Biochemist: The target is tRNA 2-thiouridine synthesizing protein A from Rhodospirillaceae: MTATDPPNADRTADRVLDARDLRCPLPVLRARKVLVGMEAGAVLEVCANDPASVEDFRRFCEQGAADLVAQHAEGDGLYRHWLRRRPA

The starting nanobody, numbered sequentially along its chain, is: QVQLVESGGGPVEAGGSLRLSCAASGRLSDNTGLAWFRQAPGKEREFLSVLSWGSGFTSIADSVKGRFTMSRDPAKITVYLQMNGLKPEDTAVYYCAAVRIEDGVFYTRASRDFDWGQGTQVTVSS

Folding the sequences together gives this model.
């Protein structure tokens, strides 16, 4: 499902969260805390090395916590997730 | 406050390479993030990359991934931006900035509150 990832979307991060070495549910919990402190429309990049983070962030965003801009599996067990803060 | 000095900019032909340097004054804490930004004429400063001084963690913006690489030399208290495959659209003033890392979070939206270097001009001719 890529309906929320428009072509050529600008996903330049306003904050980067290093969540490597965190296991489920910690990457999602940390991302939620960070997002609360961000302006609406701002983008958080999360760097994780837990493969569960892919499904976890997808569900997190499907439940309305943020907009999922993109996800990339970078190789070497690194996953990057771009989340957009929704209006309060 | 961290004092930062960029160098290594200049004219370069399209397809060429440059390595920018950002030297920091004094010792940096493990909680310091160093970041590269660029500003093309008439545009806002664009985030390019960030590095954790303590751990060496890096993140590179997708717009330049595969062409730009960030690295550090702890002995010289310096970070680098290696730029390969340069294009005319890479023409900009490149800035180094010191940002804080809090609970693994880097603040990468450009802010006047960052410790900024003076900038170094990169001009890519076609």
């Amino acid at each position: 499902m890529t309906a929320t990832d428009p072509p050529n979307a600008d996903r330049t991060a306003d904050r980067v969260l290093d969540a490597r070495d965190l296991r489920c549910p910690l990457p999602v919990l940390r991302a939620r805390k960070v997002l609360v402190g961000m302006e609406a429309g701002a983008v958080l990049e999360v760097c994780a090395n837990d493969p569960a983070s892919v499904e976890d962030f997808r569900r997190f965003c499907e439940q309305g916590a943020a907009d999922l801009v993109a996800q990339h599996a970078e190789g070497d067990g690194l996953y990057r997730h771009w989340l957009r803060r929704r209006p309060a | 406050q961290v004092q930062l000095v960029e160098s290594g900019g200049g004219p370069v032909e399209a397809g060429g390479s440059l390595r920018l340097s950002c030297a920091a004054s004094g010792r940096l804490s493990d909680n310091t993030g160093l970041a590269w930004f660029r500003q093309a004429p008439g545009k806002e400063r664009e985030f390019l990359s960030v590095l954790s001084w303590g751990s060496g963690f890096t993140s590179i913006a997708d717009s330049v991934k595969g062409r730009f690489t960030m690295s550090r030399d702890p002995a010289k208290i310096t970070v680098y931006l290696q730029m390969n495959g340069l294009k005319p659209e890479d023409t900009a003033v490149y800035y180094c900035a010191a940002v804080r890392i809090e609970d693994g979070v880097f603040y990468t939206r450009a802010s006047r509150d960052f410790d900024w270097g003076q900038g170094t001009q990169v001009t890519v001719s076609s």

Structural biologist: All structures and binding changes here come from computational prediction rather than measurement.

Biochemist: Does leucine in place of Phe106, in the binder's CDR3, impair binding?

Structural biologist: Yes, predicted binding is impaired. Phe106 both rests against the target's Val16 and hydrogen-bonds to it, backbone to backbone. Leucine keeps the bond but loses the packing, so the starting design remains the parent, the one we build on.

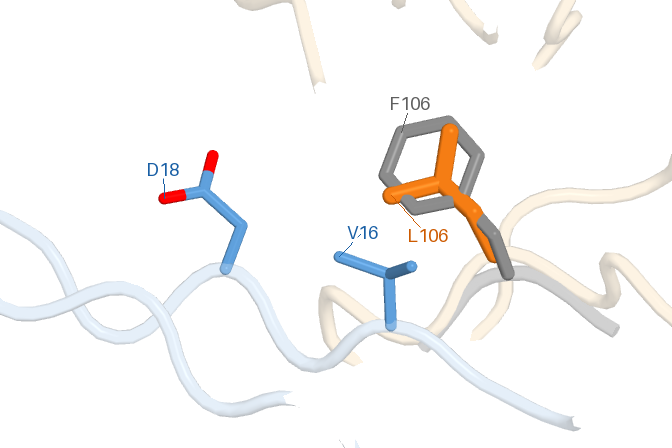
Leucine (orange, new) in place of Phe106 (gray, old), with the target's Val16 and Asp18 in blue. Only one of the repeated predictions is pictured each time, with dashes for its possible hydrogen bonds; the text follows the consensus of the predictions, so the two can differ.

Biochemist: Judge glutamine in place of Phe57, in CDR2: does binding drop?

Structural biologist: Yes, it drops sharply in the prediction. The ring covers the target's Val16, Asp18, Arg20 and Cys47, while glutamine reaches only Arg20. A polar, flexible side chain seems a poor cover for this patch.

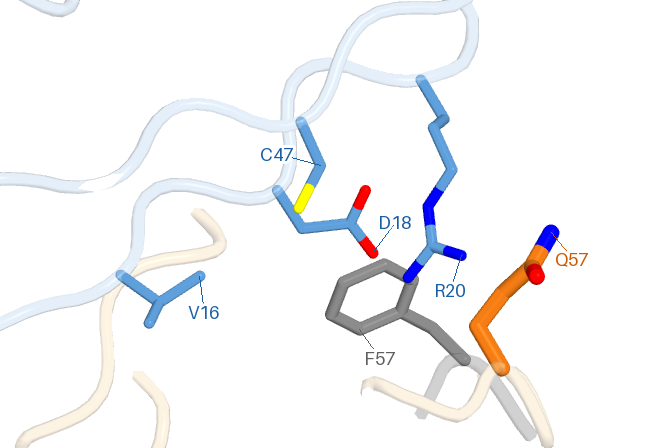
Glutamine in place of Phe57, with target Val16, Asp18, Arg20 and Cys47.

Biochemist: With tyrosine in place of Arg109, in CDR3, how well does the nanobody bind?

Structural biologist: Much less well, the model predicts. Arginine forms salt bridges with the target's Asp14 and Glu39, which uncharged tyrosine cannot do. That may be the cause, but the variant has no reliable placement to inspect.

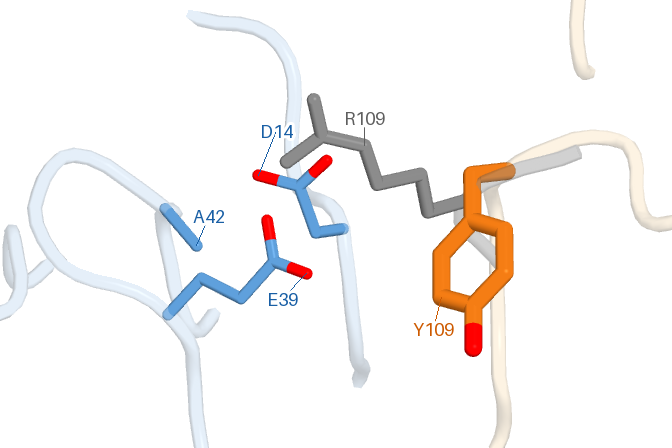
Tyrosine in place of Arg109, with target Asp14, Glu39 and Ala42.

Biochemist: True or false: with proline in place of Tyr107, also in CDR3, it no longer binds as well as the parent.

Structural biologist: False; it is predicted to bind better, and becomes the parent. Tyrosine lies against the target's Arg15, whereas proline only grazes Asp14 and Arg15. The binder's Thr108 gains packing on target Val16. Proline restricts the backbone, so perhaps it steadies the loop in a useful shape.

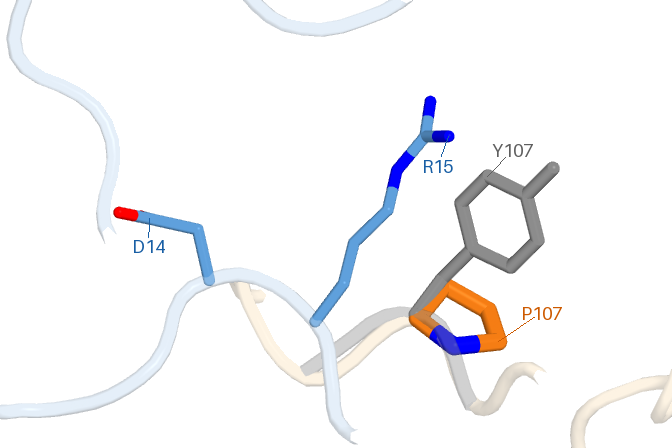
Proline in place of Tyr107, with target Asp14 and Arg15.

Biochemist: Is phenylalanine in place of Gly104, in the same loop, likely to make the binder stickier?

Structural biologist: No, it is expected to be far less sticky. Glycine makes a backbone hydrogen bond with the target's Asp18, and so close an approach may leave no room for a ring. The model cannot place this variant with confidence.

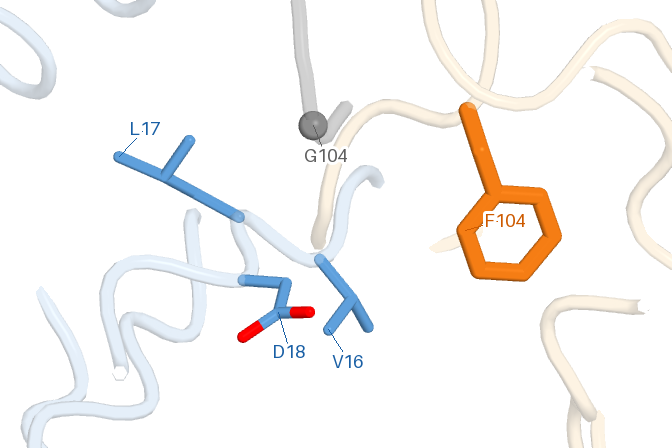
Phenylalanine in place of Gly104, overlaid on the parent's pose, with target Val16, Leu17 and Asp18.

Biochemist: Now that Pro107 is present, does leucine in place of Phe106 impair binding?

Structural biologist: Yes, computed binding falls again. Leucine still makes the backbone bond to target Val16 without packing against it, and the binder's Ile60 and Asp62 lose their links to target Arg80. Both parents appear to benefit from the broader ring.

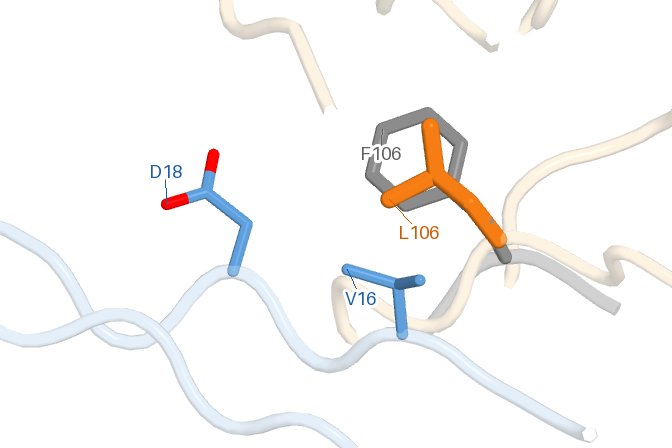
Leucine in place of Phe106 in the Pro107 design, with target Val16 and Asp18.

Biochemist: Consider lysine in place of Arg112, further along CDR3. Does binding drop?

Structural biologist: No, it holds steady in the prediction. Neither side chain makes lasting contact with the target, and the charge is conserved. The parent keeps its arginine.

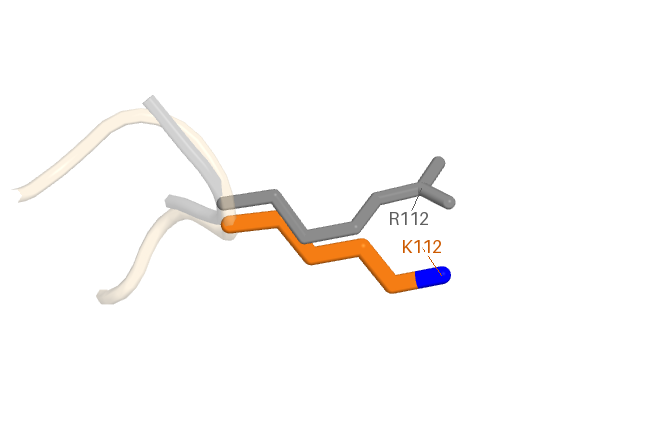
Lysine in place of Arg112, with no target residue near enough to draw.

Biochemist: How well does it bind with lysine in place of Thr108, in CDR3?

Structural biologist: Probably far less well, by the model's estimate. Threonine hydrogen-bonds to the backbone of the target's Ala13, Asp14 and Arg15. Lysine keeps only the main-chain bond to Asp14 and gains a salt bridge with target Glu45, while the binder's Ser59 loses its bond to that glutamate and Arg109 its backbone bond to Asp14. The long, charged side chain seems to unsettle its surroundings.

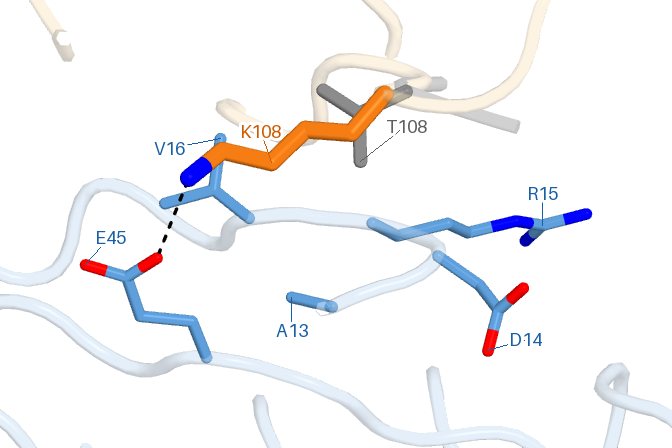
Lysine in place of Thr108, with target Ala13, Asp14, Arg15, Val16 and Glu45.

Biochemist: True or false: valine in place of Ser59, in CDR2, leaves it binding less well than the parent.

Structural biologist: False; predicted binding is about the same. Serine's hydrogen bond to target Glu45 gives way to packing against Val16, which the binder's Phe57 and Thr108 stop touching. It looks like an even trade, and serine stays.

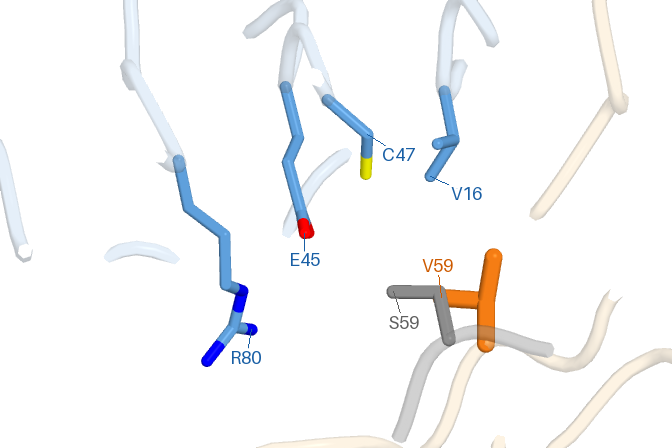
Valine in place of Ser59, with target Val16, Glu45, Cys47 and Arg80.

Biochemist: Would tyrosine in place of Ser59 make it stickier?

Structural biologist: No, the prediction is essentially unchanged. Tyrosine preserves the bond to target Glu45 and packs against Val16, Glu45 and Cys47, but the binder's Phe57 gives up Val16 and Cys47. Apparently the same surface is just shared out differently, and serine again stays.

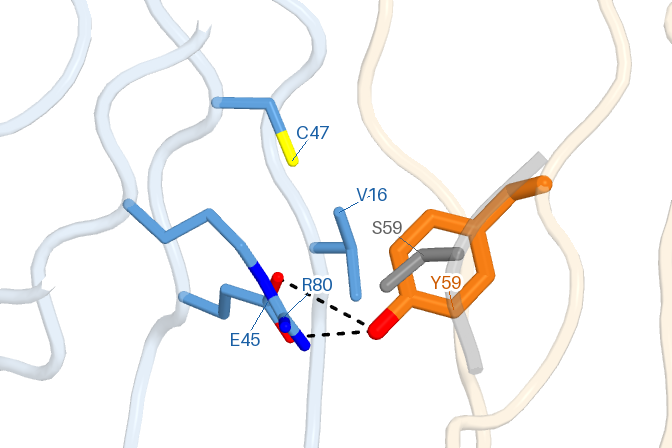
Tyrosine in place of Ser59, with target Val16, Glu45, Cys47 and Arg80.

Biochemist: Does alanine in place of Gly104 impair binding?

Structural biologist: Yes, modelled binding is weaker. The backbone bond to target Asp18 survives, but the binder's Ser59 loses its bond to Glu45, and Arg109 its backbone bond to Asp14. Even a methyl group may disturb how the loop sits.

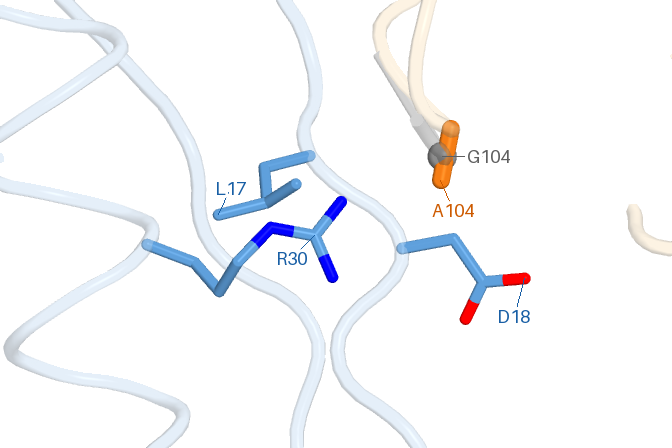
Alanine in place of Gly104, with target Leu17, Asp18 and Arg30.

Biochemist: Take arginine in place of Val105, in CDR3. Does binding drop?

Structural biologist: Yes, the predicted drop is large. Valine nestles against the target's Arg15 and the helix residue Val34. Arginine would bring bulk and a like charge beside Arg15, though without a trustworthy pose that explanation is tentative.

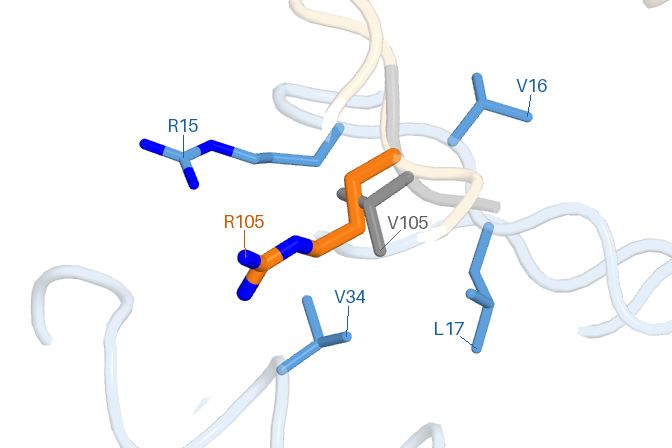
Arginine in place of Val105, with target Arg15, Val16, Leu17 and Val34.

Biochemist: And how well does it bind with tryptophan in place of Phe57?

Structural biologist: Less well, according to the prediction. Tryptophan covers the same target residues as phenylalanine, but the binder's Ser59, Ile60 and Phe106 lose contacts with Glu45, Arg80 and Val16, respectively. The larger ring may fit at its neighbours' expense.

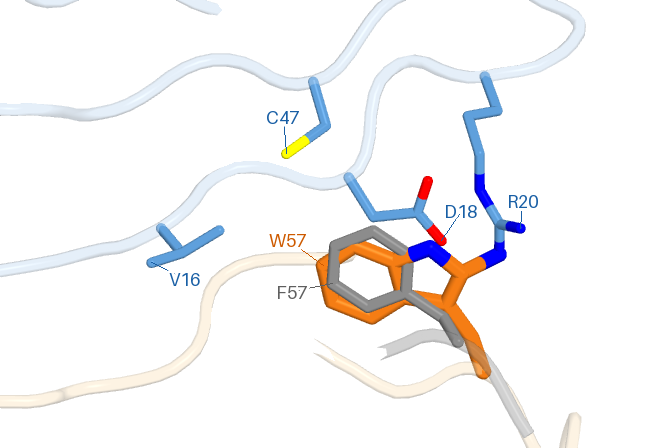
Tryptophan in place of Phe57, with target Val16, Asp18, Arg20 and Cys47.

Biochemist: True or false: with methionine in place of Gly104, it no longer matches the parent's binding.

Structural biologist: True; it is predicted to bind far less well. Methionine keeps the backbone bond to target Asp18 and adds packing there, but the binder shifts, and its Arg109 loses both packing and backbone bonding with Asp14. Together with alanine and phenylalanine, this suggests a site too tight for a side chain.

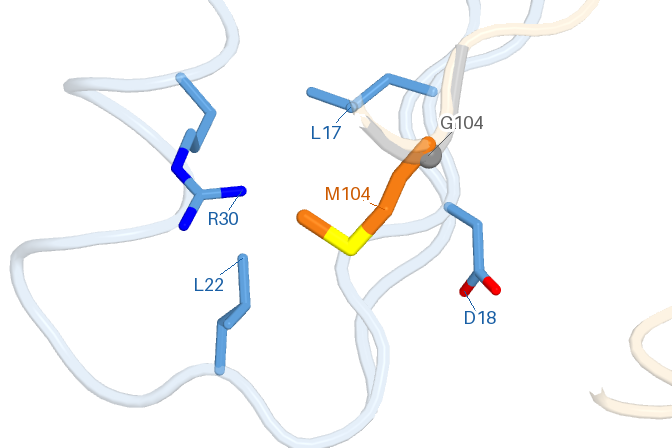
Methionine in place of Gly104, with target Leu17, Asp18, Leu22 and Arg30.

Biochemist: Is glycine in place of Phe106 likely to make it stickier?

Structural biologist: No, it is computed to be much less sticky. The packing and backbone bond with target Val16 both vanish, and the nanobody docks differently, with glycine just brushing Asp18 and Arg30. Removing the ring probably costs an anchor and loosens the loop.

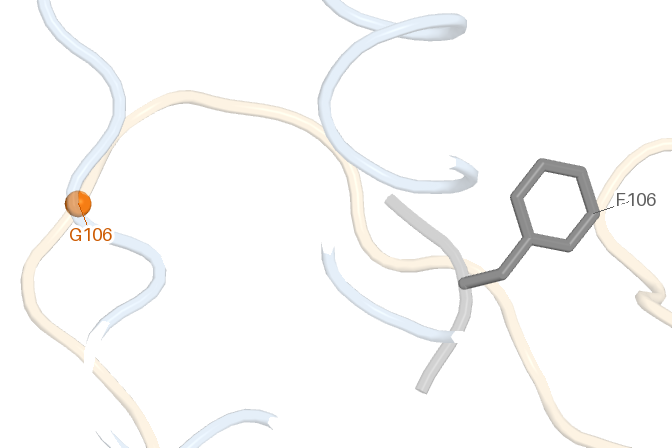
Glycine in place of Phe106, with the parent overlaid on the new pose and no target residue near enough to draw.

Biochemist: Does valine in place of Thr108 impair binding?

Structural biologist: No, it improves predicted binding and is carried forward. Valine gives up threonine's side-chain hydrogen bonds, but keeps the main-chain bond to target Asp14 and packs along Ala13, Asp14, Arg15 and Val16. The binder's Asp62 also gains packing on target Arg11. Given the lysine result, a compact, branched shape seems to matter more than the hydroxyl.

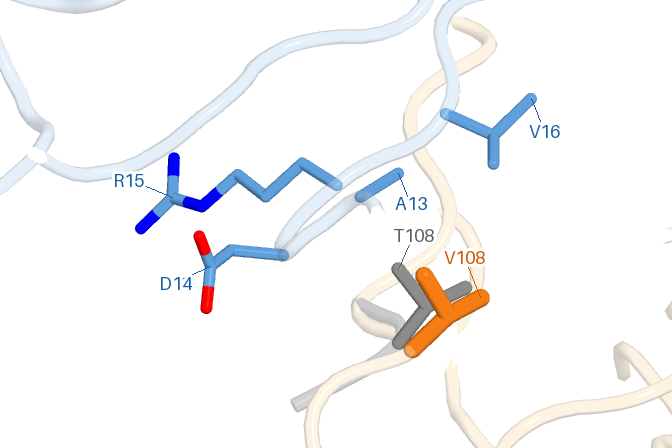
Valine in place of Thr108, with target Ala13, Asp14, Arg15 and Val16.

Biochemist: Which design comes out best across the rounds?

Structural biologist: The one with two replacements, proline in place of Tyr107 and valine in place of Thr108. Its interface is confidently modelled, and its predicted binding is far better than at the start. Its sequence is: QVQLVESGGGPVEAGGSLRLSCAASGRLSDNTGLAWFRQAPGKEREFLSVLSWGSGFTSIADSVKGRFTMSRDPAKITVYLQMNGLKPEDTAVYYCAAVRIEDGVFPVRASRDFDWGQGTQVTVSS

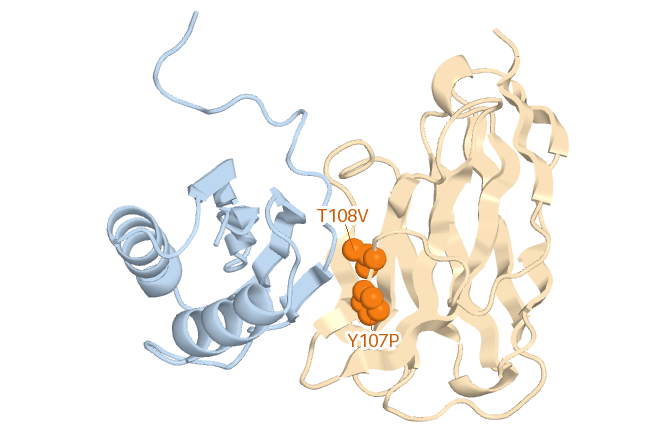
The final complex, with the target pale blue, the binder pale orange and the Pro107 and Val108 side chains as orange spheres.

Biochemist: So what does this target want from a binder?

Structural biologist: The predictions favor a CDR3 that runs along the target from Asp14 to Asp18, pairing backbone with backbone. On the binder, that means glycine at 104, a small hydrophobic residue at 105, phenylalanine at 106, proline at 107, valine at 108 and arginine at 109, facing target Asp14. In CDR2, they favor phenylalanine at 57 over the target's Val16 and Cys47, while position 59 tolerates serine, valine or tyrosine. The framework's Asp62 forms salt bridges with target Arg11 and Arg80, and its Lys65 with Glu74, though neither position is varied here.

The predictions disfavor adding a side chain at 104, long positive residues at 105 or 108, shrinking the ring at 106, glutamine or tryptophan at 57, and trading the charge at 109 for tyrosine. A new contact seems to help only when the surrounding ones survive.